How does a small protein hold on to a surface crowded with arginines? This site on an HNH domain-containing protein from Rhizobiaceae mixes those long, charged side chains with hydrophobic patches and exposed backbone, and any polar group that a binder covers needs something in return for the water it loses. All structures and binding effects here are model predictions, with no experimental measurement behind them.

The target: MRNSRKIKKLRNKAAQGQQWHCYYCREPMWDEDPRAFGERFSLSLGEALRYRCTAEHLHERGKAGADVERNVVAACRYCNRTRHRAKRPRDAASYAKHVRSRMEGGRWHPFRLRRQPDL

The starting minibinder: GAEEMKQIYKKYKEKIQNAKTTSEALKLYFEATDAFDGFFGLSDELADLADAYIVKITPVFDKRYAILDAEAKARGLFQ

Folding the sequences together gives this model.
């Protein structure tokens, strides 16, 4: 059984270093307040739940790569779940290229954020 | 493939509409989206259809959750 407190701490450290943007799709993520996220980006509650911050293991194989800082990044729920449902998930680098290519074509997230200009 | 997802949608739409608490509705929504996500590794066409069903079931969840949330607030006002 995975130690959920340790994993959450690793995820949070990664998310902070990523400025709370998904490792793969680079969209914003939320941790505690999906309603505020939804209001900010014009999403319903159900739509916002797809952007929840999750712990993403870059390498799923072997104990050496499991729950350590260098192996854990923050990814939104959609990117994380989509990667790991395949029988043979893409490696993290290949998956990142795939996601970003689909994002450029507008063909990744079913619920797009209405993004405010960066300041 | 497609027929399976249609039956998953019908099943979870009914279950969500009959949920009695916001926690139950949330659990059912995650179960439904997890079931649709199971098609992502099979083909790009099935993945696109699974996304379409996720889009379709999300307002079903939003509506039921809002009803249950409003009912819970009403009970809290009359404690």
């Amino acid at each position: 059984m995975r130690n959920s407190r340790k994993i959450k701490k690793l995820r949070n450290k990664a998310a902070q270093g990523q400025q709370w943007h998904c490792y793969y799709c680079r969209e914003p993520m939320w941790d505690e307040d999906p309603r505020a996220f939804g209001e900010r980006f014009s999403l319903s509650l159900g739509e916002a739940l797809r952007y929840r911050c999750t712990a993403e293991h870059l390498h799923e194989r072997g104990k050496a790569g499991a729950d350590v800082e260098r192996n854990v990044v923050a990814a939104c729920r959609y990117c994380n779940r989509t990667r790991h449902r395949a029988k043979r998930p893409r490696d993290a680098a290949s998956y990142a290229k795939h996601v970003r290519s689909r994002m450029e074509g507008g063909r990744w997230h079913p619920f797009r954020l209405r993004r405010q200009p960066d300041l | 493939g497609a027929e399976e997802m249609k039956q998953i949608y019908k099943k979870y739409k009914e279950k969500i509409q009959n949920a009695k608490t916001t926690s139950e509705a949330l659990k059912l929504y995650f179960e439904a989206t997890d079931a649709f996500d199971g098609f992502f590794g099979l083909s790009d066409e099935l993945a696109d259809l699974a996304d379409a069903y996720i889009v379709k079931i999300t307002p079903v969840f939003d509506k039921r959750y809002a009803i249950l949330d409003a009912e819970a607030k009403a009970r809290g006002l009359f404690q």

Each round alters the best design so far, called the reference. Residues belong to the binder unless marked as the target's.

Round 1. D62, on helix 3, hydrogen-bonds to target S44 and the backbone of target G46. What does D62Q do?

Result: Computed binding goes down. The variant cannot be placed with confidence, so it is only an inference that this spot prefers a short carboxylate to a longer, neutral amide.

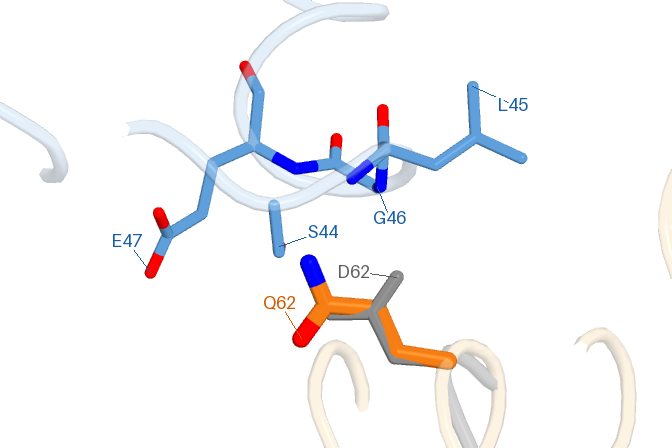
D62Q overlaid on the reference pose near target S44 and G46, with the old side chain gray, the new one orange and target residues blue. Only one of the repeated predictions is pictured each time, with dashes for its possible hydrogen bonds; the description keeps to bonds found in a majority of the models.

Round 2. G38 grazes target R85, and V55 rests against target F111. How do G38A and V55D fare together?

Result: The pair ranks worse and yields no reliable structure. A charge beside an aromatic ring may be costly, but either substitution could be responsible.

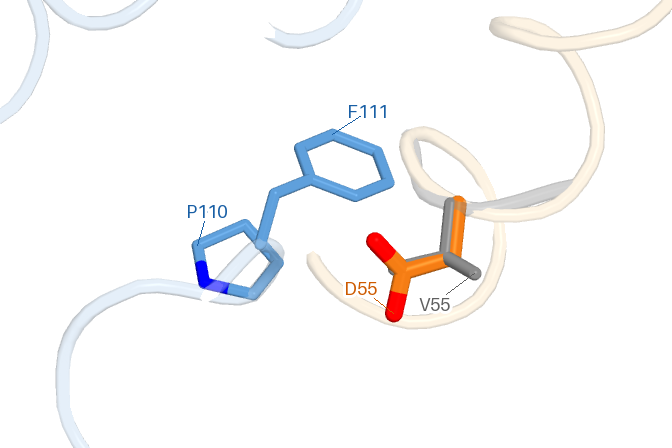
V55D overlaid on the reference pose, beside target P110 and F111.

Round 3. D51, on helix 3, hydrogen-bonds to target Y78. What happens with D51N?

Result: It comes out far ahead in the prediction and becomes the reference. N51 keeps the bond to target Y78, adds one to the backbone of target W108 and lies against target P110. The likely reason is that an amide can donate a hydrogen bond to a backbone carbonyl, which a carboxylate cannot.

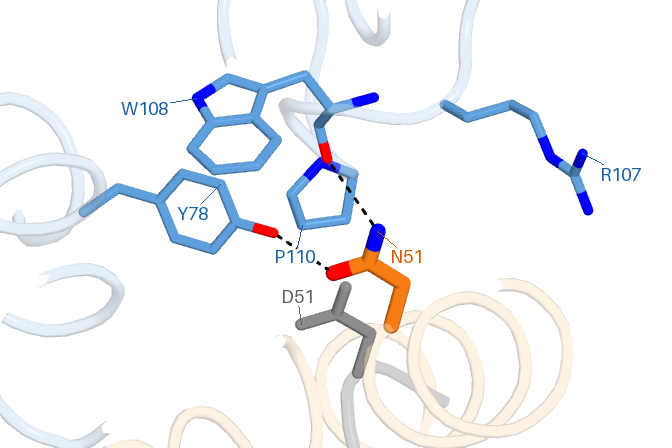
D51N among target Y78, W108 and P110.

Round 4. F30, on helix 2, sits against target L49 and R77. Does the larger ring of F30W matter?

Result: The ranking is about the same, and F30 stays. Tryptophan touches the same partners, so its extra surface apparently adds little.

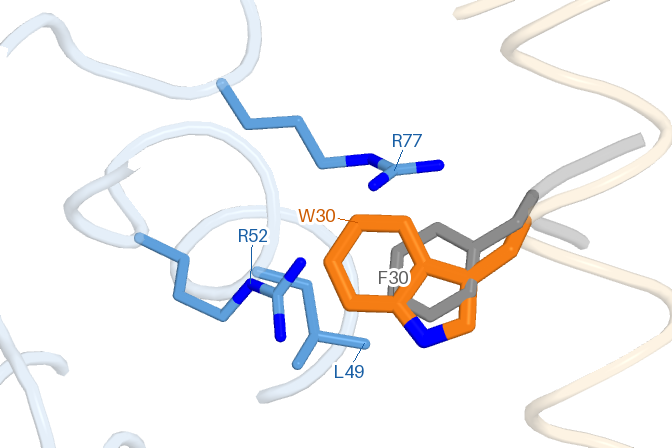
F30W beside target L49, R52 and R77.

Round 5. Y29, on helix 2, covers target G46 and L49 and hydrogen-bonds to that glycine's backbone. What about Y29L?

Result: The modelled interface deteriorates. Leucine hardly reaches either residue and has no hydroxyl for the backbone bond, while T33 loses its hydrogen bond to target R50. Any of these losses could contribute in this reference.

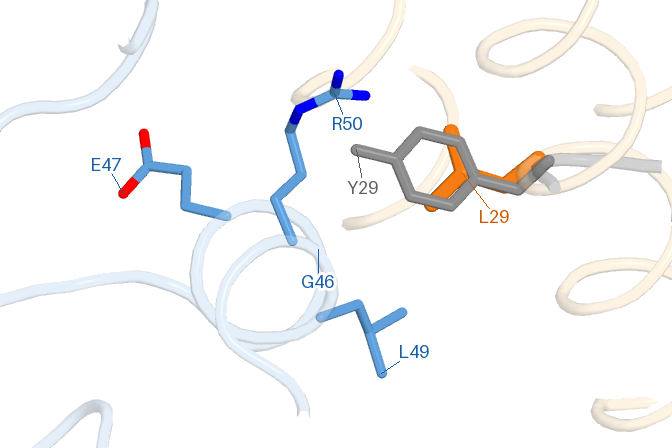
Y29L near target G46, L49 and R50.

Round 6. On helix 3, I54 contacts target P110 and F111, and Y65 contacts target L45. What follows from I54L with Y65R?

Result: The variant ranks far worse, with no dependable pose. Altered branching at 54 or a charge at 65 might spoil hydrophobic packing, but their effects cannot be separated.

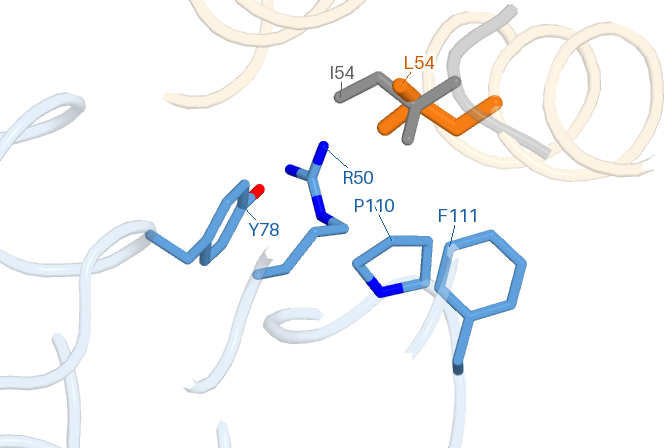
I54L near target Y78, P110 and F111.

Round 7. D44, on helix 3, forms a salt bridge with target R102. How does D44H compare?

Result: Computed binding drops sharply, and the binder's placement is uncertain. A mostly neutral histidine is probably a poor substitute for an acid facing arginine.

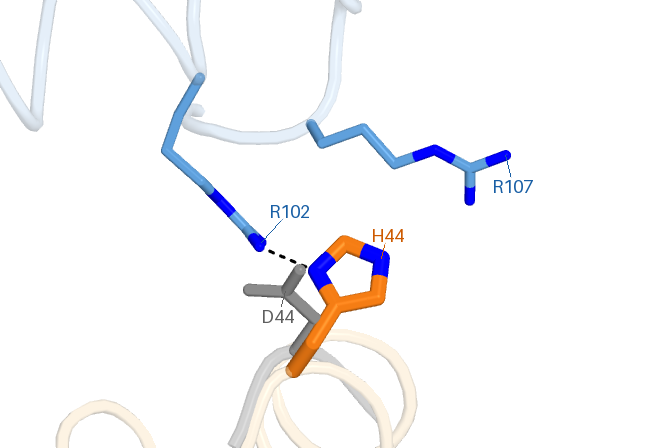
D44H with target R102 and R107.

Round 8. F30 leans on target L49 and R77, while D37, also on helix 2, pairs with target R50. What do F30E and D37E do together?

Result: The modelled interface improves, and both substitutions enter the reference. E30 only brushes target R52 and R77, while E37 forms salt bridges with target R77 and R81. Y29 gains a hydrogen bond to target R50 as T33 loses its own, and D34 and D44 lose their bridges to target R77 and R102, respectively. Added negative charge may suit the arginines, though neither substitution can be credited alone.

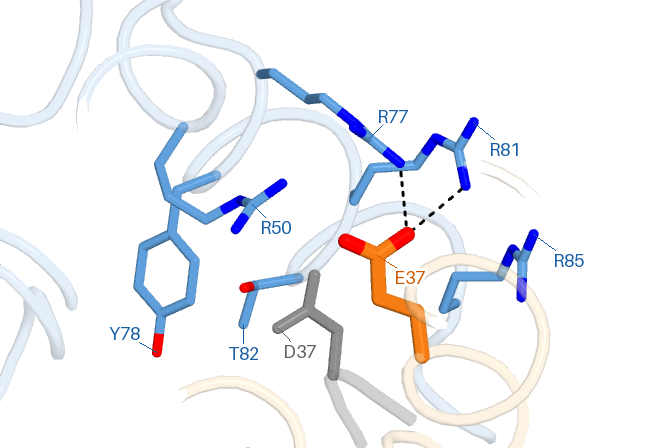
D37E among target R50, R77 and R81.

Round 9. Y29 now engages target R50 as well as target G46 and L49. How does Y29L fare in this setting?

Result: The prediction hardly moves, and Y29 stays. Leucine merely skims those residues, yet the penalty of round 5 is gone. The changes at 30 and 37 seem to have reduced the dependence on tyrosine.

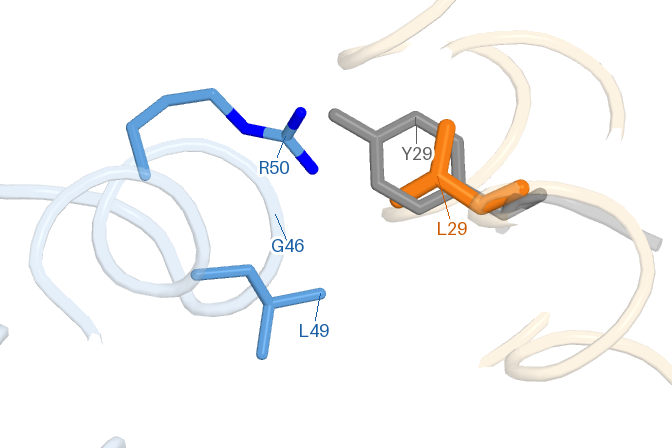
Y29L beside target G46, L49 and R50.

Round 10. E37 bridges target R77 and R81, and F61, on helix 3, covers target L45 and G46. What comes of E37D with F61V?

Result: The pair comes out far behind in the prediction. D37 pairs with target R50 and touches target R85, while V61 retains only a faint contact with target G46. Lost aromatic packing is a plausible cause, but it is not tested separately, and several polar contacts also rearrange.

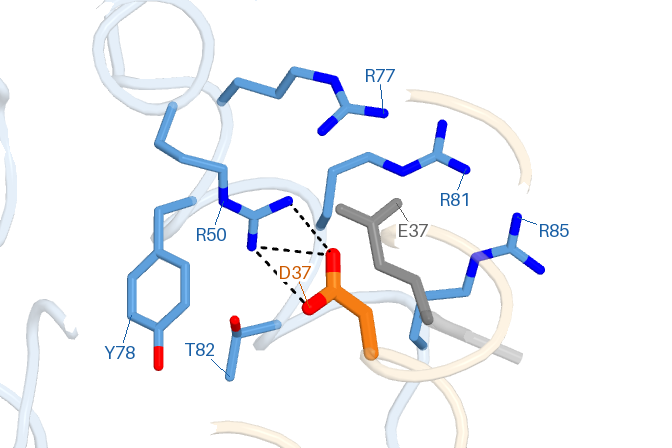
E37D among target R50, R77, R81 and R85.

Round 11. V55, on helix 3, meets target F111. What is the effect of V55L?

Result: It is expected to hurt binding. Leucine reaches target P110 as well as F111, but T58 loses contact with target E47. The longer side chain may nudge the helix out of position.

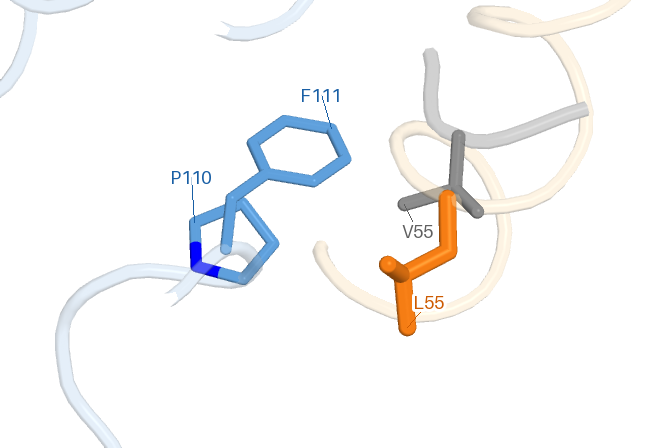
V55L against target P110 and F111.

Round 12. With V55 still against target F111, what does the aromatic V55F offer?

Result: It ranks worse. Phenylalanine touches the same target ring, so the contacts do not explain the decline, though space may be limited.

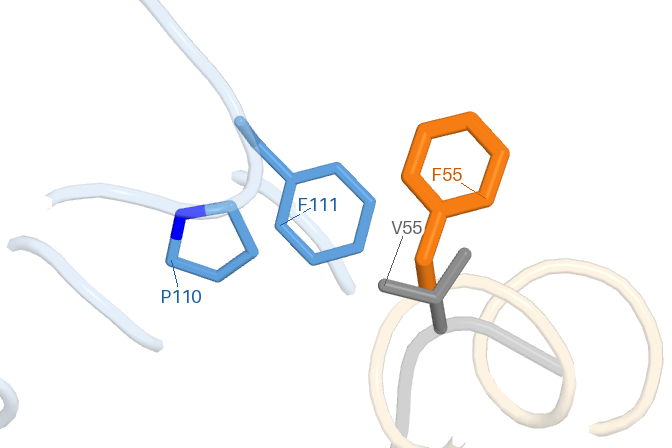
V55F against target P110 and F111.

Round 13. G41, on helix 2, lightly touches target R85, A86 and K87, and V55 meets target F111. What about G41M with V55W?

Result: Computed binding falls steeply. M41 reaches target H98, and W55 contacts target P110 and F111, hydrogen-bonding to the proline's backbone. Meanwhile, the salt bridges of D34 and E37 change partners. Bulk at either position may shift the binder at a cost that the new contacts cannot repay.

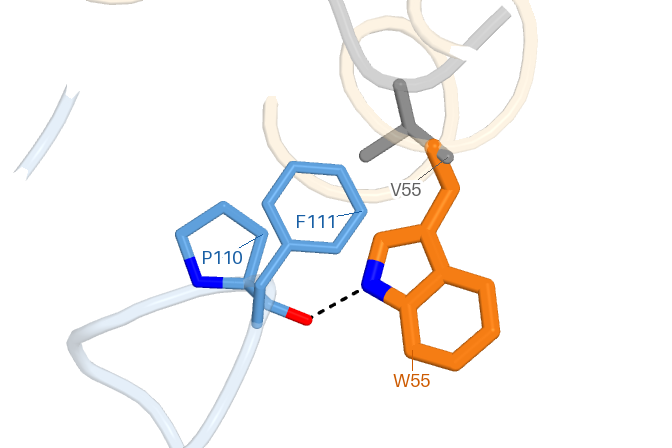
V55W beside target P110 and F111.

Round 14. D62 still bonds to target S44 and the backbone of target G46. How does D62H do?

Result: The modelled interface deteriorates badly. Histidine keeps those bonds and touches target E47, but Y29 loses its hydrogen bond to target G46, and T58 its packing there. As with glutamine, the size or charge of aspartate appears to be missed.

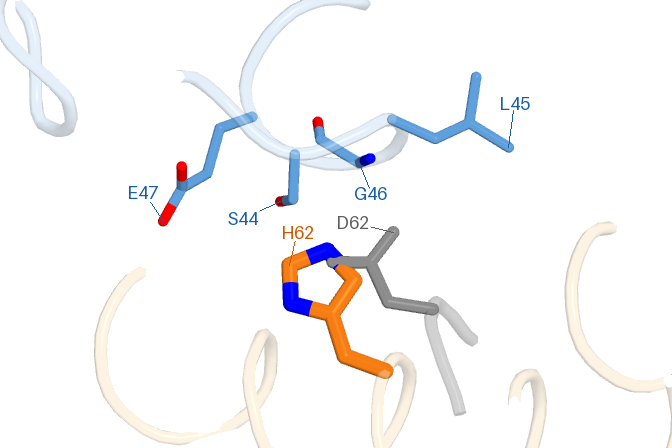
D62H near target S44, G46 and E47.

Round 15. Y29 lies across target G46, L49 and R50. What happens when Y29A removes its ring?

Result: The variant ranks about level, so the reference is unchanged. Alanine makes no lasting contact, L26 settles against target L49, and I54 leaves target F111. L26 may partly compensate, and the tyrosine again looks dispensable in this background.

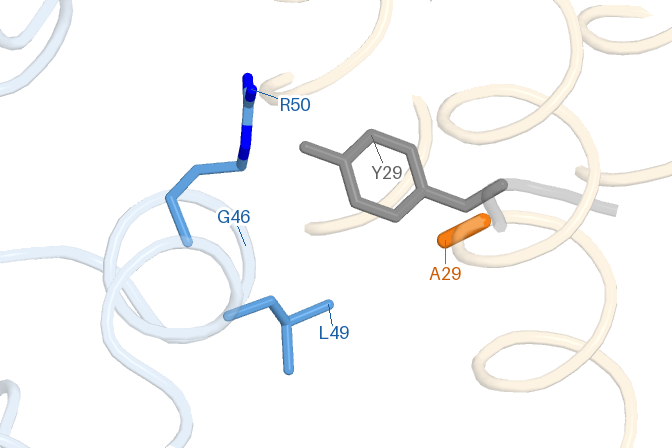
Y29A near target G46, L49 and R50.

Round 16. F40, on helix 2, rests on target Y78 and T82, and D62 bonds to target S44 and G46. What do F40E and D62V bring?

Result: They are expected to hurt binding severely. E40 touches target T82 and W108, hydrogen-bonds to target H98 and pairs with target R102, while V62 loses aspartate's hydrogen bonds. Earlier results make position 62 a suspect, but losing the F40 ring may also count.

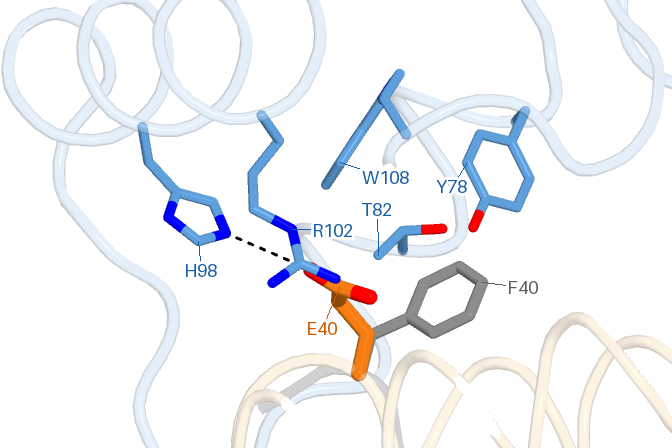
F40E near target Y78, T82, H98 and R102, with the reference binder overlaid on the new pose.

Round 17. E37 forms salt bridges with target R77 and R81 and lies along the latter. What does E37A do?

Result: Computed binding goes up, making this the reference. A37 sits against target R85. E30 now lies against target R77, D34 trades its bridge with target R85 for one with target R77, and L26 meets target L49. Neighboring acids can apparently serve these arginines, perhaps with less crowding of negative charge.

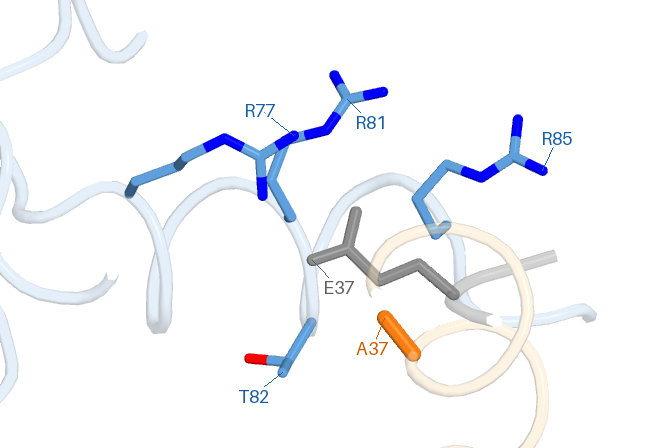
E37A among target R77, R81 and R85.

Round 18. I54 nestles against target P110 and F111. How does I54K compare?

Result: It comes out behind in the prediction. Lysine touches target Y78 but brings its positive charge close to target R50, and F40, V55 and T58 all give up some packing. Repulsion and a poorer hydrophobic fit probably both contribute.

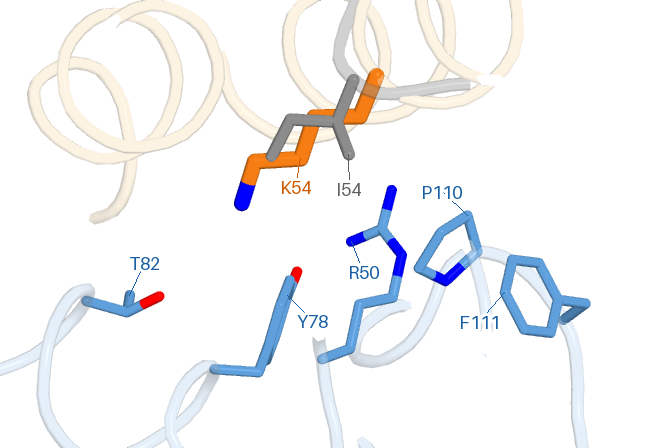
I54K among target R50, Y78, P110 and F111.

Round 19. G38 just reaches target R85, and D62 bonds to target S44 and G46. What about G38A with D62K?

Result: The pair ranks far worse and gives no trustworthy pose. This fits the other replacements of D62, although G38A is never tested alone and may share the cost.

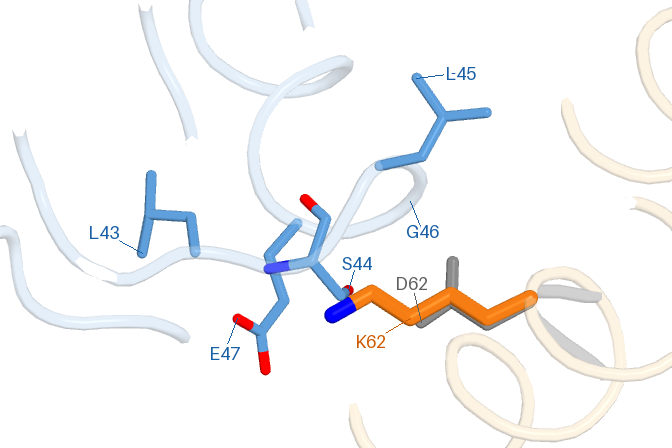
D62K overlaid on the reference pose, near target S44, G46 and E47.

The best design is the reference from round 17. It differs from the start by F30E, D37A and D51N, ranks far better, and has a confidently predicted interface.

Its sequence: GAEEMKQIYKKYKEKIQNAKTTSEALKLYEEATDAFAGFFGLSDELADLANAYIVKITPVFDKRYAILDAEAKARGLFQ

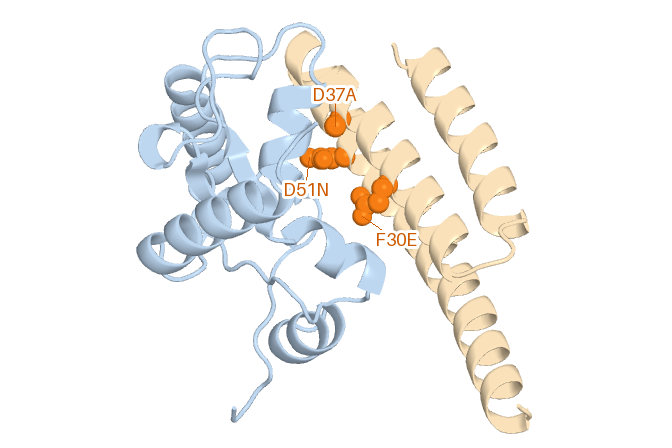
The whole final complex, with the target pale blue, the binder pale orange and side chains that differ from the start as orange spheres.

What does this target want? The predictions favor short polar side chains matched to its backbone: an amide at 51 for target W108 and the nearby Y78 side chain, and aspartate at 62 for target G46 and the S44 side chain. They also favor well-placed acids. E30 and D34 share target R50, R77 and R81, D44 and D48 face target R102 and R107, and D69 pairs with target R35, though of these only D44 is tested alone. With E30 and D34 present, alanine suits position 37 better than glutamate.

The modelled hydrophobic contacts call for a compact valine at 55 and a nonpolar residue such as isoleucine at 54, against target P110 and F111. The rings of F40, F61 and Y65 seem worth keeping, on the weaker evidence of paired substitutions, whereas Y29 becomes replaceable once 30 and 37 are glutamates. The predictions argue against extra bulk at 55, positive charge at 54, and giving up D44 or D62, even when a replacement appears to add contacts.